Tuning a minibinder against a Lacticaseibacillus methyltransferase

The target was a SAM-dependent methyltransferase from Lacticaseibacillus.

Target sequence: MPDIYPKMHPDQPESLPTNTGDRQPLWQALAKQAPNLNGKRVLAIHSGDGWFCRYAINHGAVAVLGIDADAQAISDARATASSDRLRYRIMPDSRLDLLTGPYDLIIGTFDLAHDDLHQITHVLAKLLRHNGQMLAAVTTPLAKPQVDQEPQLNTLFTTNLAIDTVYQITDARLSVQEQIHLVFSSRAHRHD

Starting binder sequence: MSKEEIVMNTIIVILSIGISFGMDQKETLELVERLAEMVENGASKKELMKYLKEVEEIYEEYAS

In silico complex, binder last:
Amino acid sequence: MPDIYPKMHPDQPESLPTNTGDRQPLWQALAKQAPNLNGKRVLAIHSGDGWFCRYAINHGAVAVLGIDADAQAISDARATASSDRLRYRIMPDSRLDLLTGPYDLIIGTFDLAHDDLHQITHVLAKLLRHNGQMLAAVTTPLAKPQVDQEPQLNTLFTTNLAIDTVYQITDARLSVQEQIHLVFSSRAHRHD
Amino acid sequence: MSKEEIVMNTIIVILSIGISFGMDQKETLELVERLAEMVENGASKKELMKYLKEVEEIYEEYAS
Repeated sequence: MPDIYPKMHPDQPESLPTNTGDRQPLWQALAKQAPNLNGKRVLAIHSGDGWFCRYAINHGAVAVLGIDADAQAISDARATASSDRLRYRIMPDSRLDLLTGPYDLIIGTFDLAHDDLHQITHVLAKLLRHNGQMLAAVTTPLAKPQVDQEPQLNTLFTTNLAIDTVYQITDARLSVQEQIHLVFSSRAHRHD
Repeated sequence: MSKEEIVMNTIIVILSIGISFGMDQKETLELVERLAEMVENGASKKELMKYLKEVEEIYEEYAS
């Protein structure tokens, strides 16, 4: 049977501090789908305690900025690691327009019930370099079906972001109530 | 397609409209919540497939 998940990223995310709270399985799923990070400028949205940000630096990213509205999460992230290449800002989603790009990768976790996905992605698309990538882990209010199946998404041509791939996250740590969690991989795309 | 595949494709299309074409959040949630209600109420495969096609038409409307 063909492997419907991409191969594990060669560097295992578990080799880094994992104190990201309830969102750790989402960030690990994002790490599995991440491109080669070497030489990349990375923006992490809703970065929590910075696990992915540290992962990205450890995998060759040249600049990482982690953004979260939770001041305590940012304080913990800074206390764990920070440097000229790994920085954090306390910022609510309503102020993401203050960021300047470009970034090679924008990556984040979102909850459809609480986050304005349209507003956030609109702002973030402007921060991507030409052909830059966005990876979004989206939690939905939809109950997960009993059968664990990989969806196949046909390529969708888009005005803001071209969606390349969608993966279902099946990690048991995410919910006994089995909400559907999806990773969207998309690229900045120009419409004519 | 199985019911599960139809549900997954439907949520993917709905979220793709929101991410890619900027359908407002309220409309996005309404489409997802309608799907959730259908699943909770035991909608048939035929009913789910009809809804997927409706959502695909919305997608095409935005993409045009």

All structures and binding changes described here were predicted computationally, and none was confirmed by measurement.

The first variant was E4D+E5R+Q25F+V32A. In the starting binder, Glu4 rested on the target's Pro145 and Val147, Glu5 hydrogen-bonded to Gln149, and Val32 touched Leu112 and Pro141. Binder Gln25, in the second helix, hydrogen-bonded to the target backbone at Leu112, Asp115 and Leu117. Introduced together, the swaps were a predicted setback for binding. The variant had no reliable docked position. Phenylalanine cannot make glutamine's side-chain hydrogen bonds, which may have contributed.

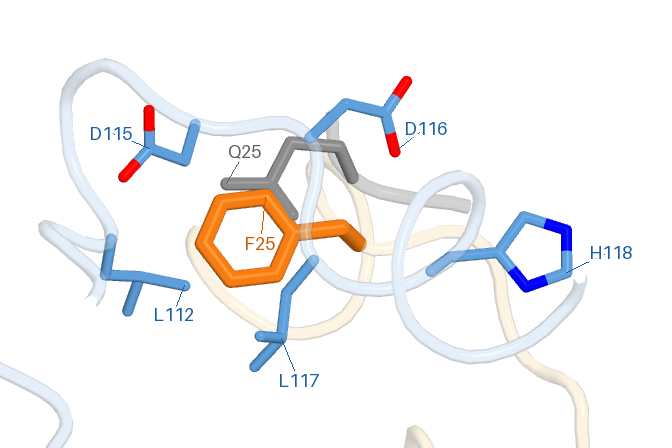
Q25F overlaid on the earlier pose near target Leu112, Asp115 and Leu117, with the old side chain gray, the new one orange and target residues blue. Throughout, dashed lines are the polar contacts of just the one model drawn; the text goes by what most predictions agree on, which may be fewer bonds.

E4V+L15R changed the binder's first helix at Glu4 and at Leu15, which lay against the target's Leu112 and Phe184. Predicted recognition of the target was far poorer than in the parent sequence, the best design up to that point. No convincing complex emerged. Burying a charged arginine among oily side chains is usually costly, though the valine may share the blame.

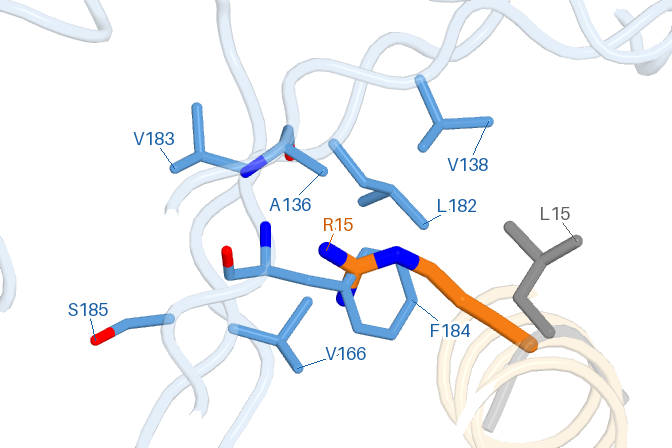
L15R overlaid on the earlier pose, near target Val138, Leu182 and Phe184.

I12L+I19F altered the same helix, where Ile12 touched the target's Pro151, Leu153 and Val166, and Ile19 its Leu117, Thr121 and Phe184. The modelled interaction was strengthened, and this variant became the parent sequence. The binder shifted, leaving Leu12 on target Val166 while Phe19 reached Phe110, Leu117, Met134, Ala136, Val138 and Phe184. The backbone of binder Gly18 and Phe19 also hydrogen-bonded to target Thr121. The ring plausibly filled a hydrophobic patch more fully, but neither swap was tested alone.

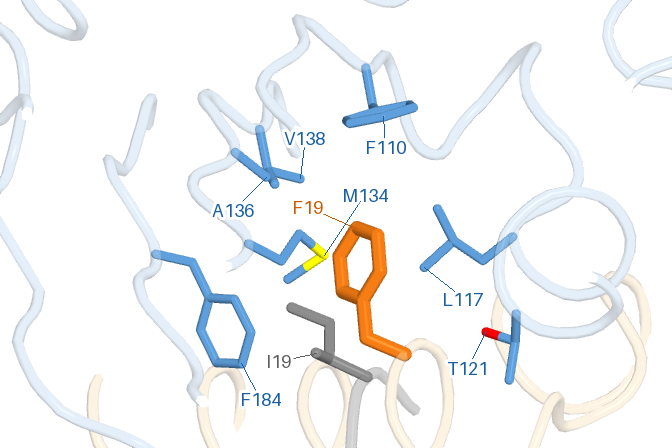
I19F among target Phe110, Leu117, Met134, Val138 and Phe184.

Next came M1V+L15M+G22F+Q25R. Binder Met1 had no lasting contact, Leu15 touched the target's Leu112, Val138 and Phe184, the backbone of loop residue Gly22 bonded to target His118, and Gln25 bonded to the backbone of target Asp115. The prediction was a far poorer binder than the parent sequence, with no dependable pose. Losing a flexible loop glycine or the glutamine's hydrogen bond could each have mattered.

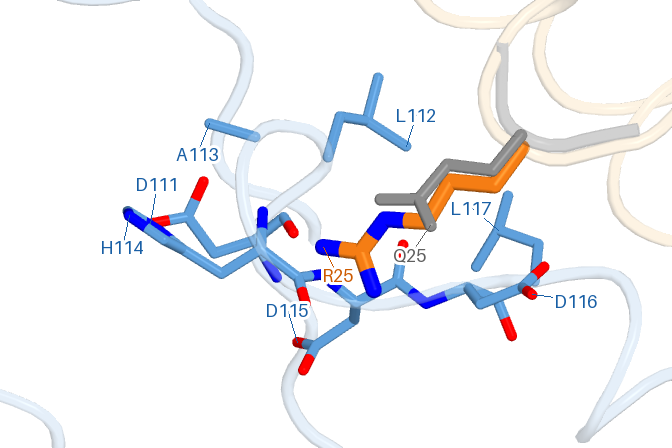
Q25R overlaid on the earlier pose, beside target Leu112, Asp115 and Asp116.

In V7M+N9L+S16V+Y59F, the binder's Val7 and Asn9 had only grazed target Leu142 and Leu156, respectively, while Ser16 touched Ile163 and Tyr59, in the third helix, touched Leu161. The combination was a computed setback for binding. Met7 now met target Pro145 and Leu9 met Leu153, while Val16 and Phe59 kept the old partners. These contacts did not explain the loss.

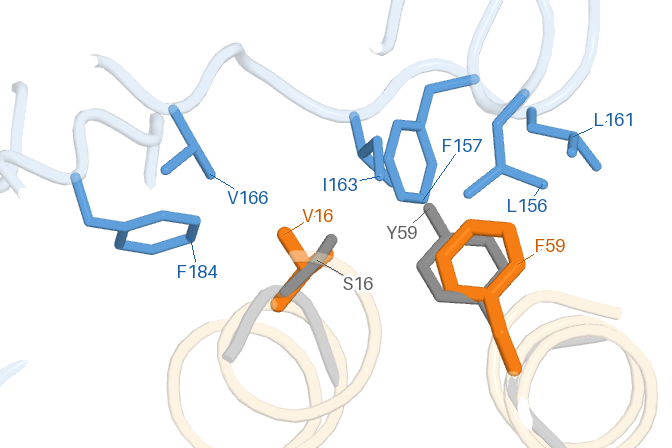
Y59F and S16V near target Leu161 and Ile163, with the old binder overlaid on the new pose.

G18L+L35I replaced binder Gly18, whose backbone bonded to target Thr121, and Leu35, which leaned on target Leu142 from the second helix. Recognition of the target was predicted to be far poorer than in the parent sequence. The binder could not be placed with confidence, so the cause stayed unclear. Leucine's particular shape may have fitted badly at position 18, or the beta-branched isoleucine may have disturbed packing at 35.

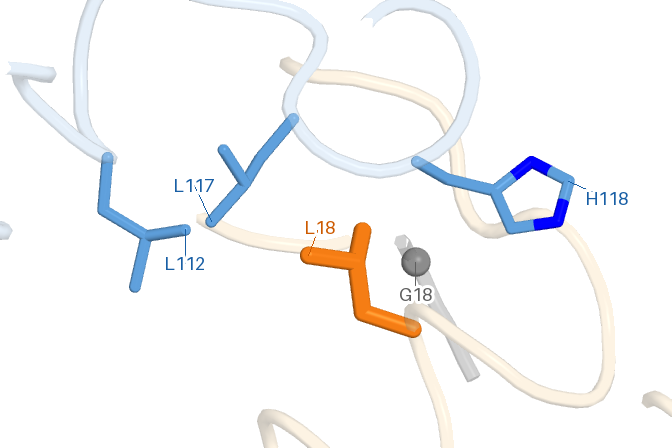
G18L beside target Leu112, Leu117 and His118.

N9Y+Q25E changed binder Asn9, which brushed target Leu156, and Gln25, which bonded to the backbone of target Asp115 and lay against Asp116. The computed interaction was greatly weakened, and no trustworthy pose was found. Glutamate lacks glutamine's hydrogen-bond donor and would bring negative charge close to those aspartates, a plausible penalty whatever the tyrosine did.

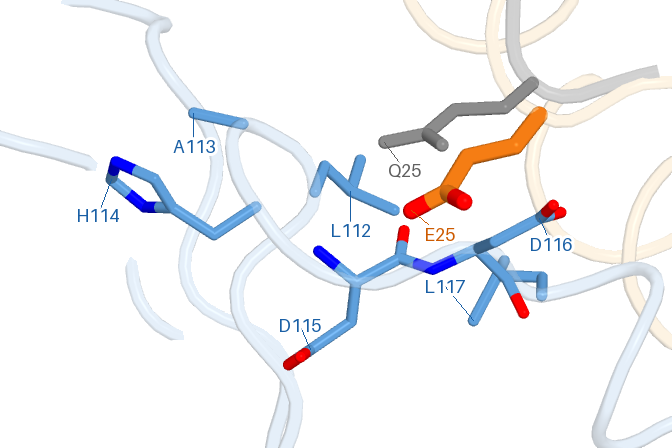
Q25E overlaid on the earlier pose, near target Asp115, Asp116 and Leu117.

M8Y+L15A+G18F+E56Q followed. Binder Met8 had touched target Ile180, Leu15 had covered Leu112, Val138 and Phe184, and Gly18 had bonded to Thr121, while Glu56 had no regular partner. The variant was predicted to be a far better binder and became the parent sequence.

The binder moved again. Tyr8 nestled among the target's Pro145, Pro151, Leu153, Ala172, Arg173 and Ile180, and Phe18 lay on its Leu117 and His118. Ala15 just brushed target Leu182, and Gln56 still had no partner. Binder Val7 gained Leu142 and Pro145, and the Met23 backbone bonded to His118, although Phe19 lost target Phe110. Perhaps a small residue at 15 let the helix settle so that the rings on either side could engage, but no swap can be credited alone.

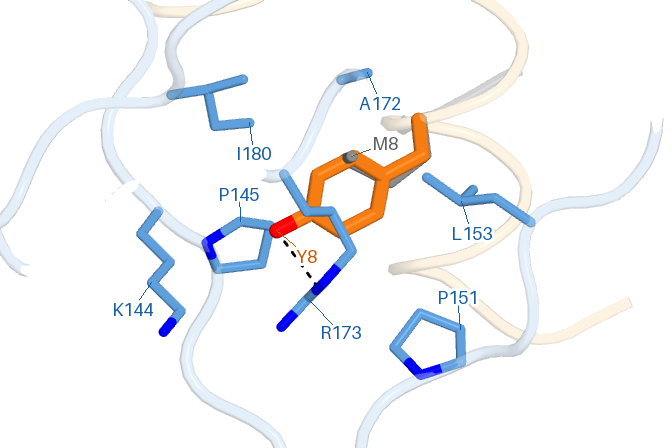
M8Y among target Pro145, Pro151, Leu153, Arg173 and Ile180, with the old binder overlaid on the new pose.

E4D shortened binder Glu4, which now touched the target's Pro145, Val147 and Pro151. Introduced alone, it was a predicted setback for binding. Asp4 kept Pro145 and Val147 but lost Pro151, and binder Val7 slipped off Pro145. Aspartate holds its charge closer to the backbone and is less favorable within a helix, either of which might have hurt beside this nonpolar loop.

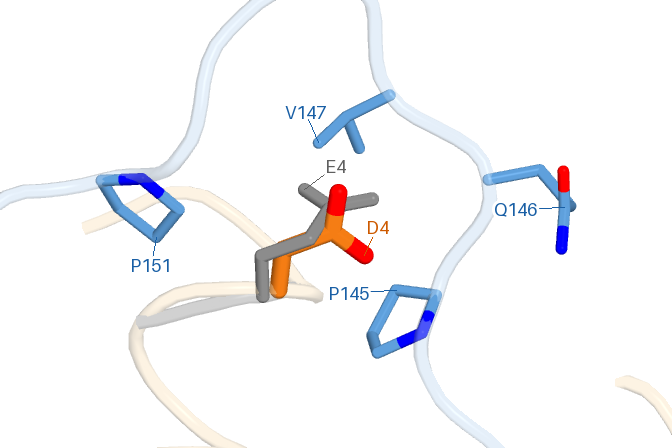
E4D beside target Pro145, Val147 and Pro151.

E4A trimmed the same glutamate, with the same target neighbors, to a methyl group. Predicted recognition was improved, and this variant became the parent sequence. Ala4 kept target Pro145 and Val147, and binder Ala15 settled onto Leu182. Alanine gave up Pro151 just as aspartate had, so that contact could not explain the difference. Removing the charge while favoring the helix was the likelier reason.

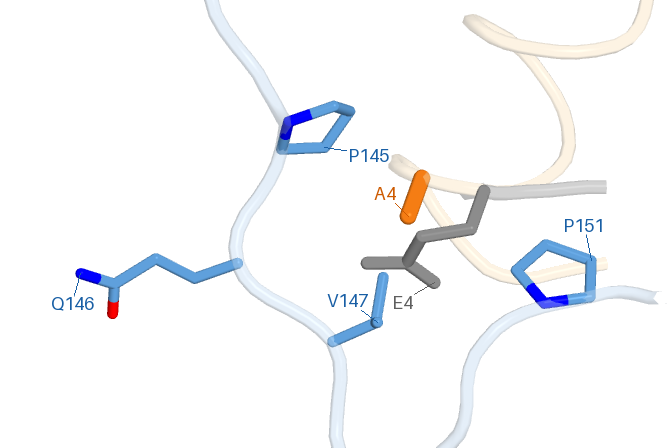
E4A beside target Pro145, Val147 and Pro151.

A15D+F19M+Q25S+A36S changed binder Ala15, Phe19 and Ala36, which touched target Leu182, Phe184 and Leu142, respectively, along with Gln25, again bonded to the backbone of Leu112, Asp115 and Leu117. The modelled interaction was greatly weakened, leaving no reliable complex. A charge against Leu182 and a serine too short to reach the target backbone were both reasonable suspects.

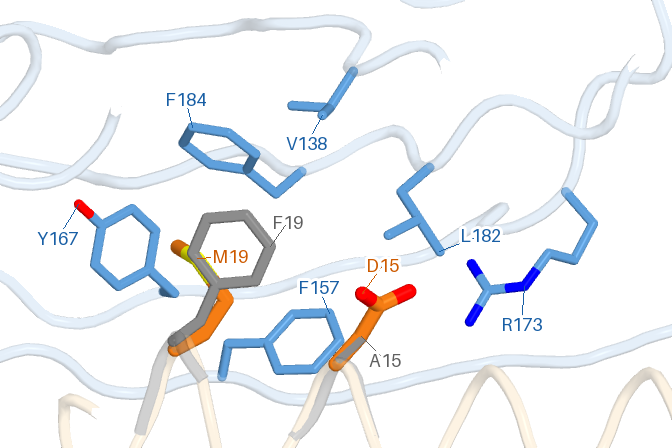
F19M and A15D overlaid on the earlier pose, near target Phe157, Leu182 and Phe184.

I11P replaced binder Ile11, which sat against target Leu142 and Leu182 from the middle of the first helix. The result was expected to be a far poorer binder than the parent sequence, and its placement was uncertain. Proline has no backbone amide hydrogen to donate, so it probably distorted the helix carrying much of the interface.

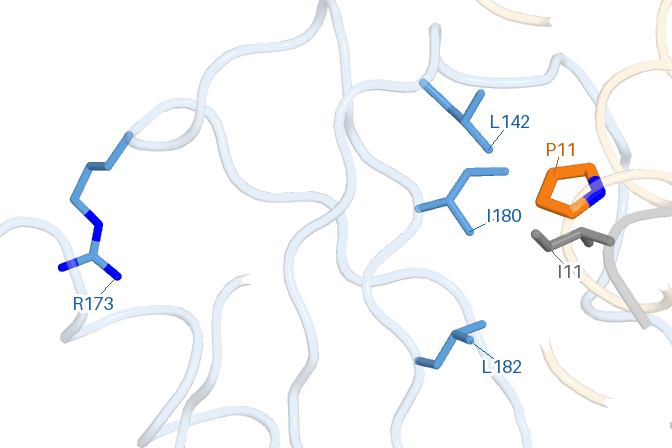
I11P near target Leu142, Ile180 and Leu182.

L12V+Q25R changed binder Leu12, which touched the target's Leu153, Thr155 and Ala172, and Gln25 with its bonds to the target backbone. The pair was a large predicted setback for binding. In a shifted pose, Val12 met target Leu153, Phe157, Val166 and Leu182, while Arg25 bonded to the backbone of Ala113 and lay on His114 and Asp116. Binder Val7 lost Leu142 and Pro145. The longer arginine may have displaced the binder, though the valine could have contributed.

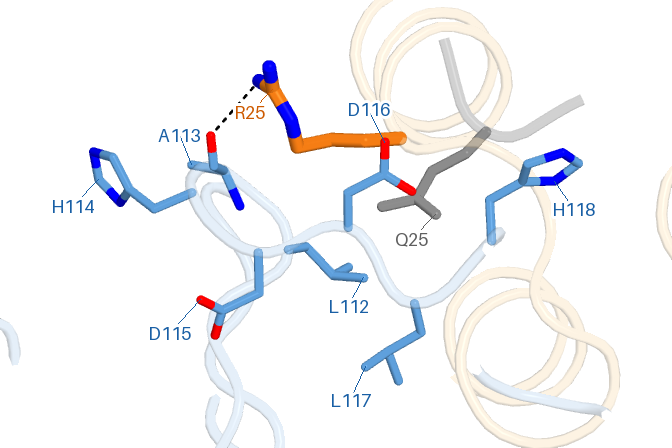
Q25R beside target Ala113, His114, Asp115 and Asp116.

I11L+F19M swapped binder Ile11, on target Leu142 and Leu182, and Phe19, on target Phe184. Computed recognition was about equal to that of the parent sequence, which was kept. Both positions held their partners, with Leu11 adding target Ile180 and Met19 adding Phe157. They seemed to tolerate other hydrophobic side chains of similar bulk.

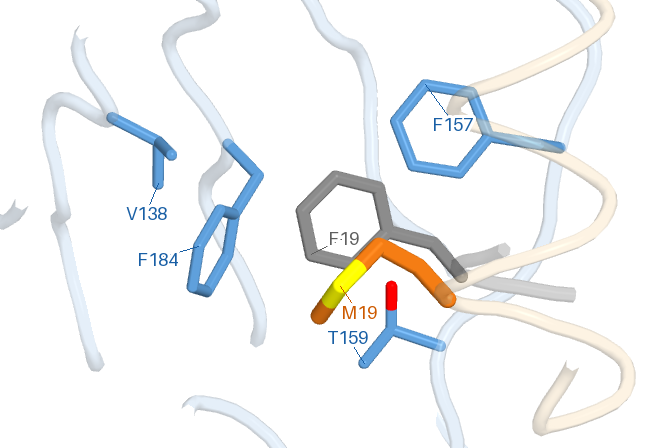
F19M near target Val138, Phe157 and Phe184.

A36W enlarged binder Ala36, which faced target Leu142 from the second helix. The predicted interaction was greatly weakened, and no clear binding position remained. There was probably too little room for tryptophan where a methyl group already reached the target.

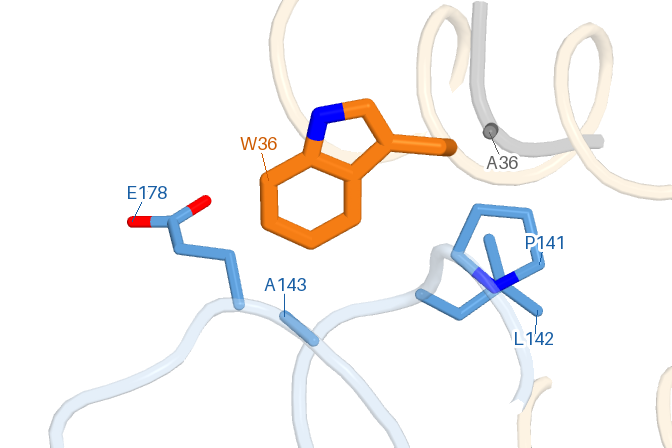
A36W near target Pro141, Leu142 and Ala143.

S20A removed the hydroxyl of binder Ser20, which hydrogen-bonded to the backbone of target Thr158. The variant was predicted to bind on par with the parent sequence and was not carried forward. Ala20 made no persistent contact. The bond apparently added little, perhaps because water could satisfy the same groups.

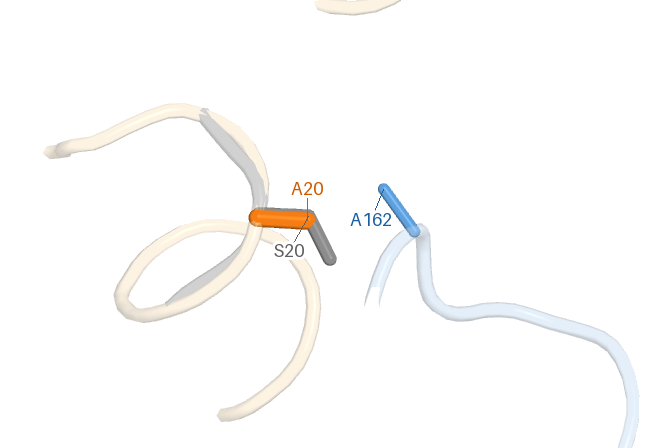
S20A near target Ala162, with the old binder overlaid on the new pose.

A15L+L29R changed binder Ala15, on target Leu182, and Leu29, on the target's Leu112, Ala113 and Pro141. Together they were a large computed setback for binding. Leu15 reached target Leu112 and Phe184, and Arg29 bonded to the backbone of Leu112 and Ala113. Meanwhile binder Gln25 lost its packing against Leu112, and Ala36 lost Leu142. Either bulk at 15 or charge at 29 may have loosened the second helix's fit.

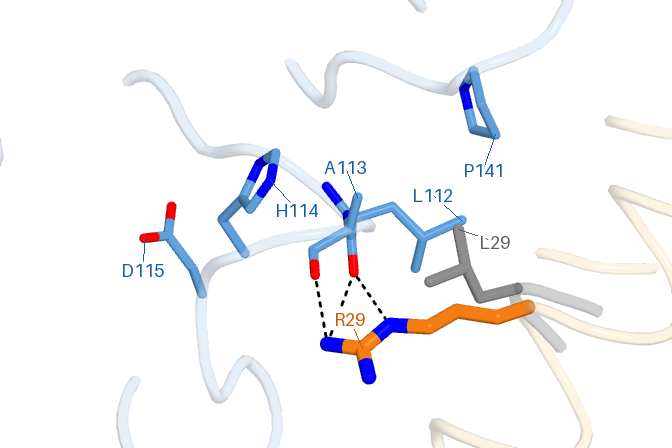
L29R beside target Leu112, Ala113 and Pro141.

The best design overall was the parent sequence established by E4A. It carried E4A+M8Y+I12L+L15A+G18F+I19F+E56Q and was predicted to bind far better than the starting binder, with a confidently modelled interface.

Final binder sequence: MSKAEIVYNTILVIASIFFSFGMDQKETLELVERLAEMVENGASKKELMKYLKEVQEIYEEYAS

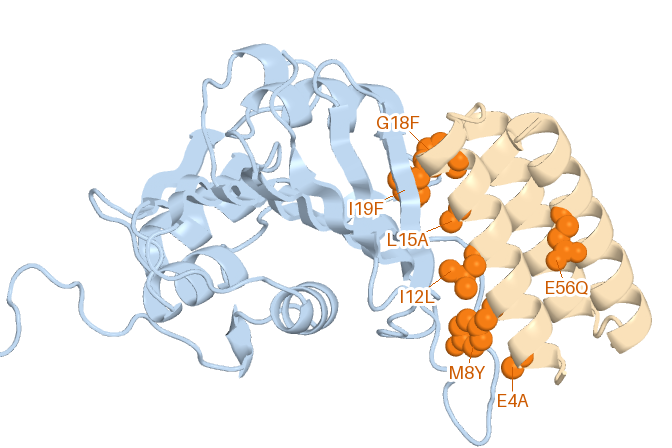
The whole final complex, with the target pale blue, the binder pale orange and side chains that differ from the start shown as orange spheres.

For this target, the predictions favored an unbroken first helix presenting a mostly hydrophobic face of large and small side chains. Binder Tyr8 sat among the target's Pro145, Pro151, Leu153, Arg173 and Ile180, Phe18 covered Leu117 and His118, and the small Ala15 between them met Leu182, a combination supported only as a set. Position 4, beside target Pro145 and Val147, preferred alanine to either acidic residue. Medium to large hydrophobic residues suited positions 11, 12 and 19, facing target Leu142, Leu153 and Phe184, with leucine at 11 and methionine at 19 accepted together. The hydroxyl of binder Ser20 was dispensable.

On the second helix, the predictions favored keeping Gln25 for its hydrogen bonds to the target backbone at Leu112, Asp115 and Leu117. Every variant that replaced it fared worse, although each carried other swaps too. Binder Leu29, Val32, Leu35 and Ala36 supplied nonpolar packing around target Leu112, Pro141 and Leu142. The clearest things to avoid were proline at 11 and tryptophan at 36, each a large predicted loss on its own. Charged residues at 15 or 29, and a return to leucine at 15, also appeared only in variants predicted to bind far more weakly.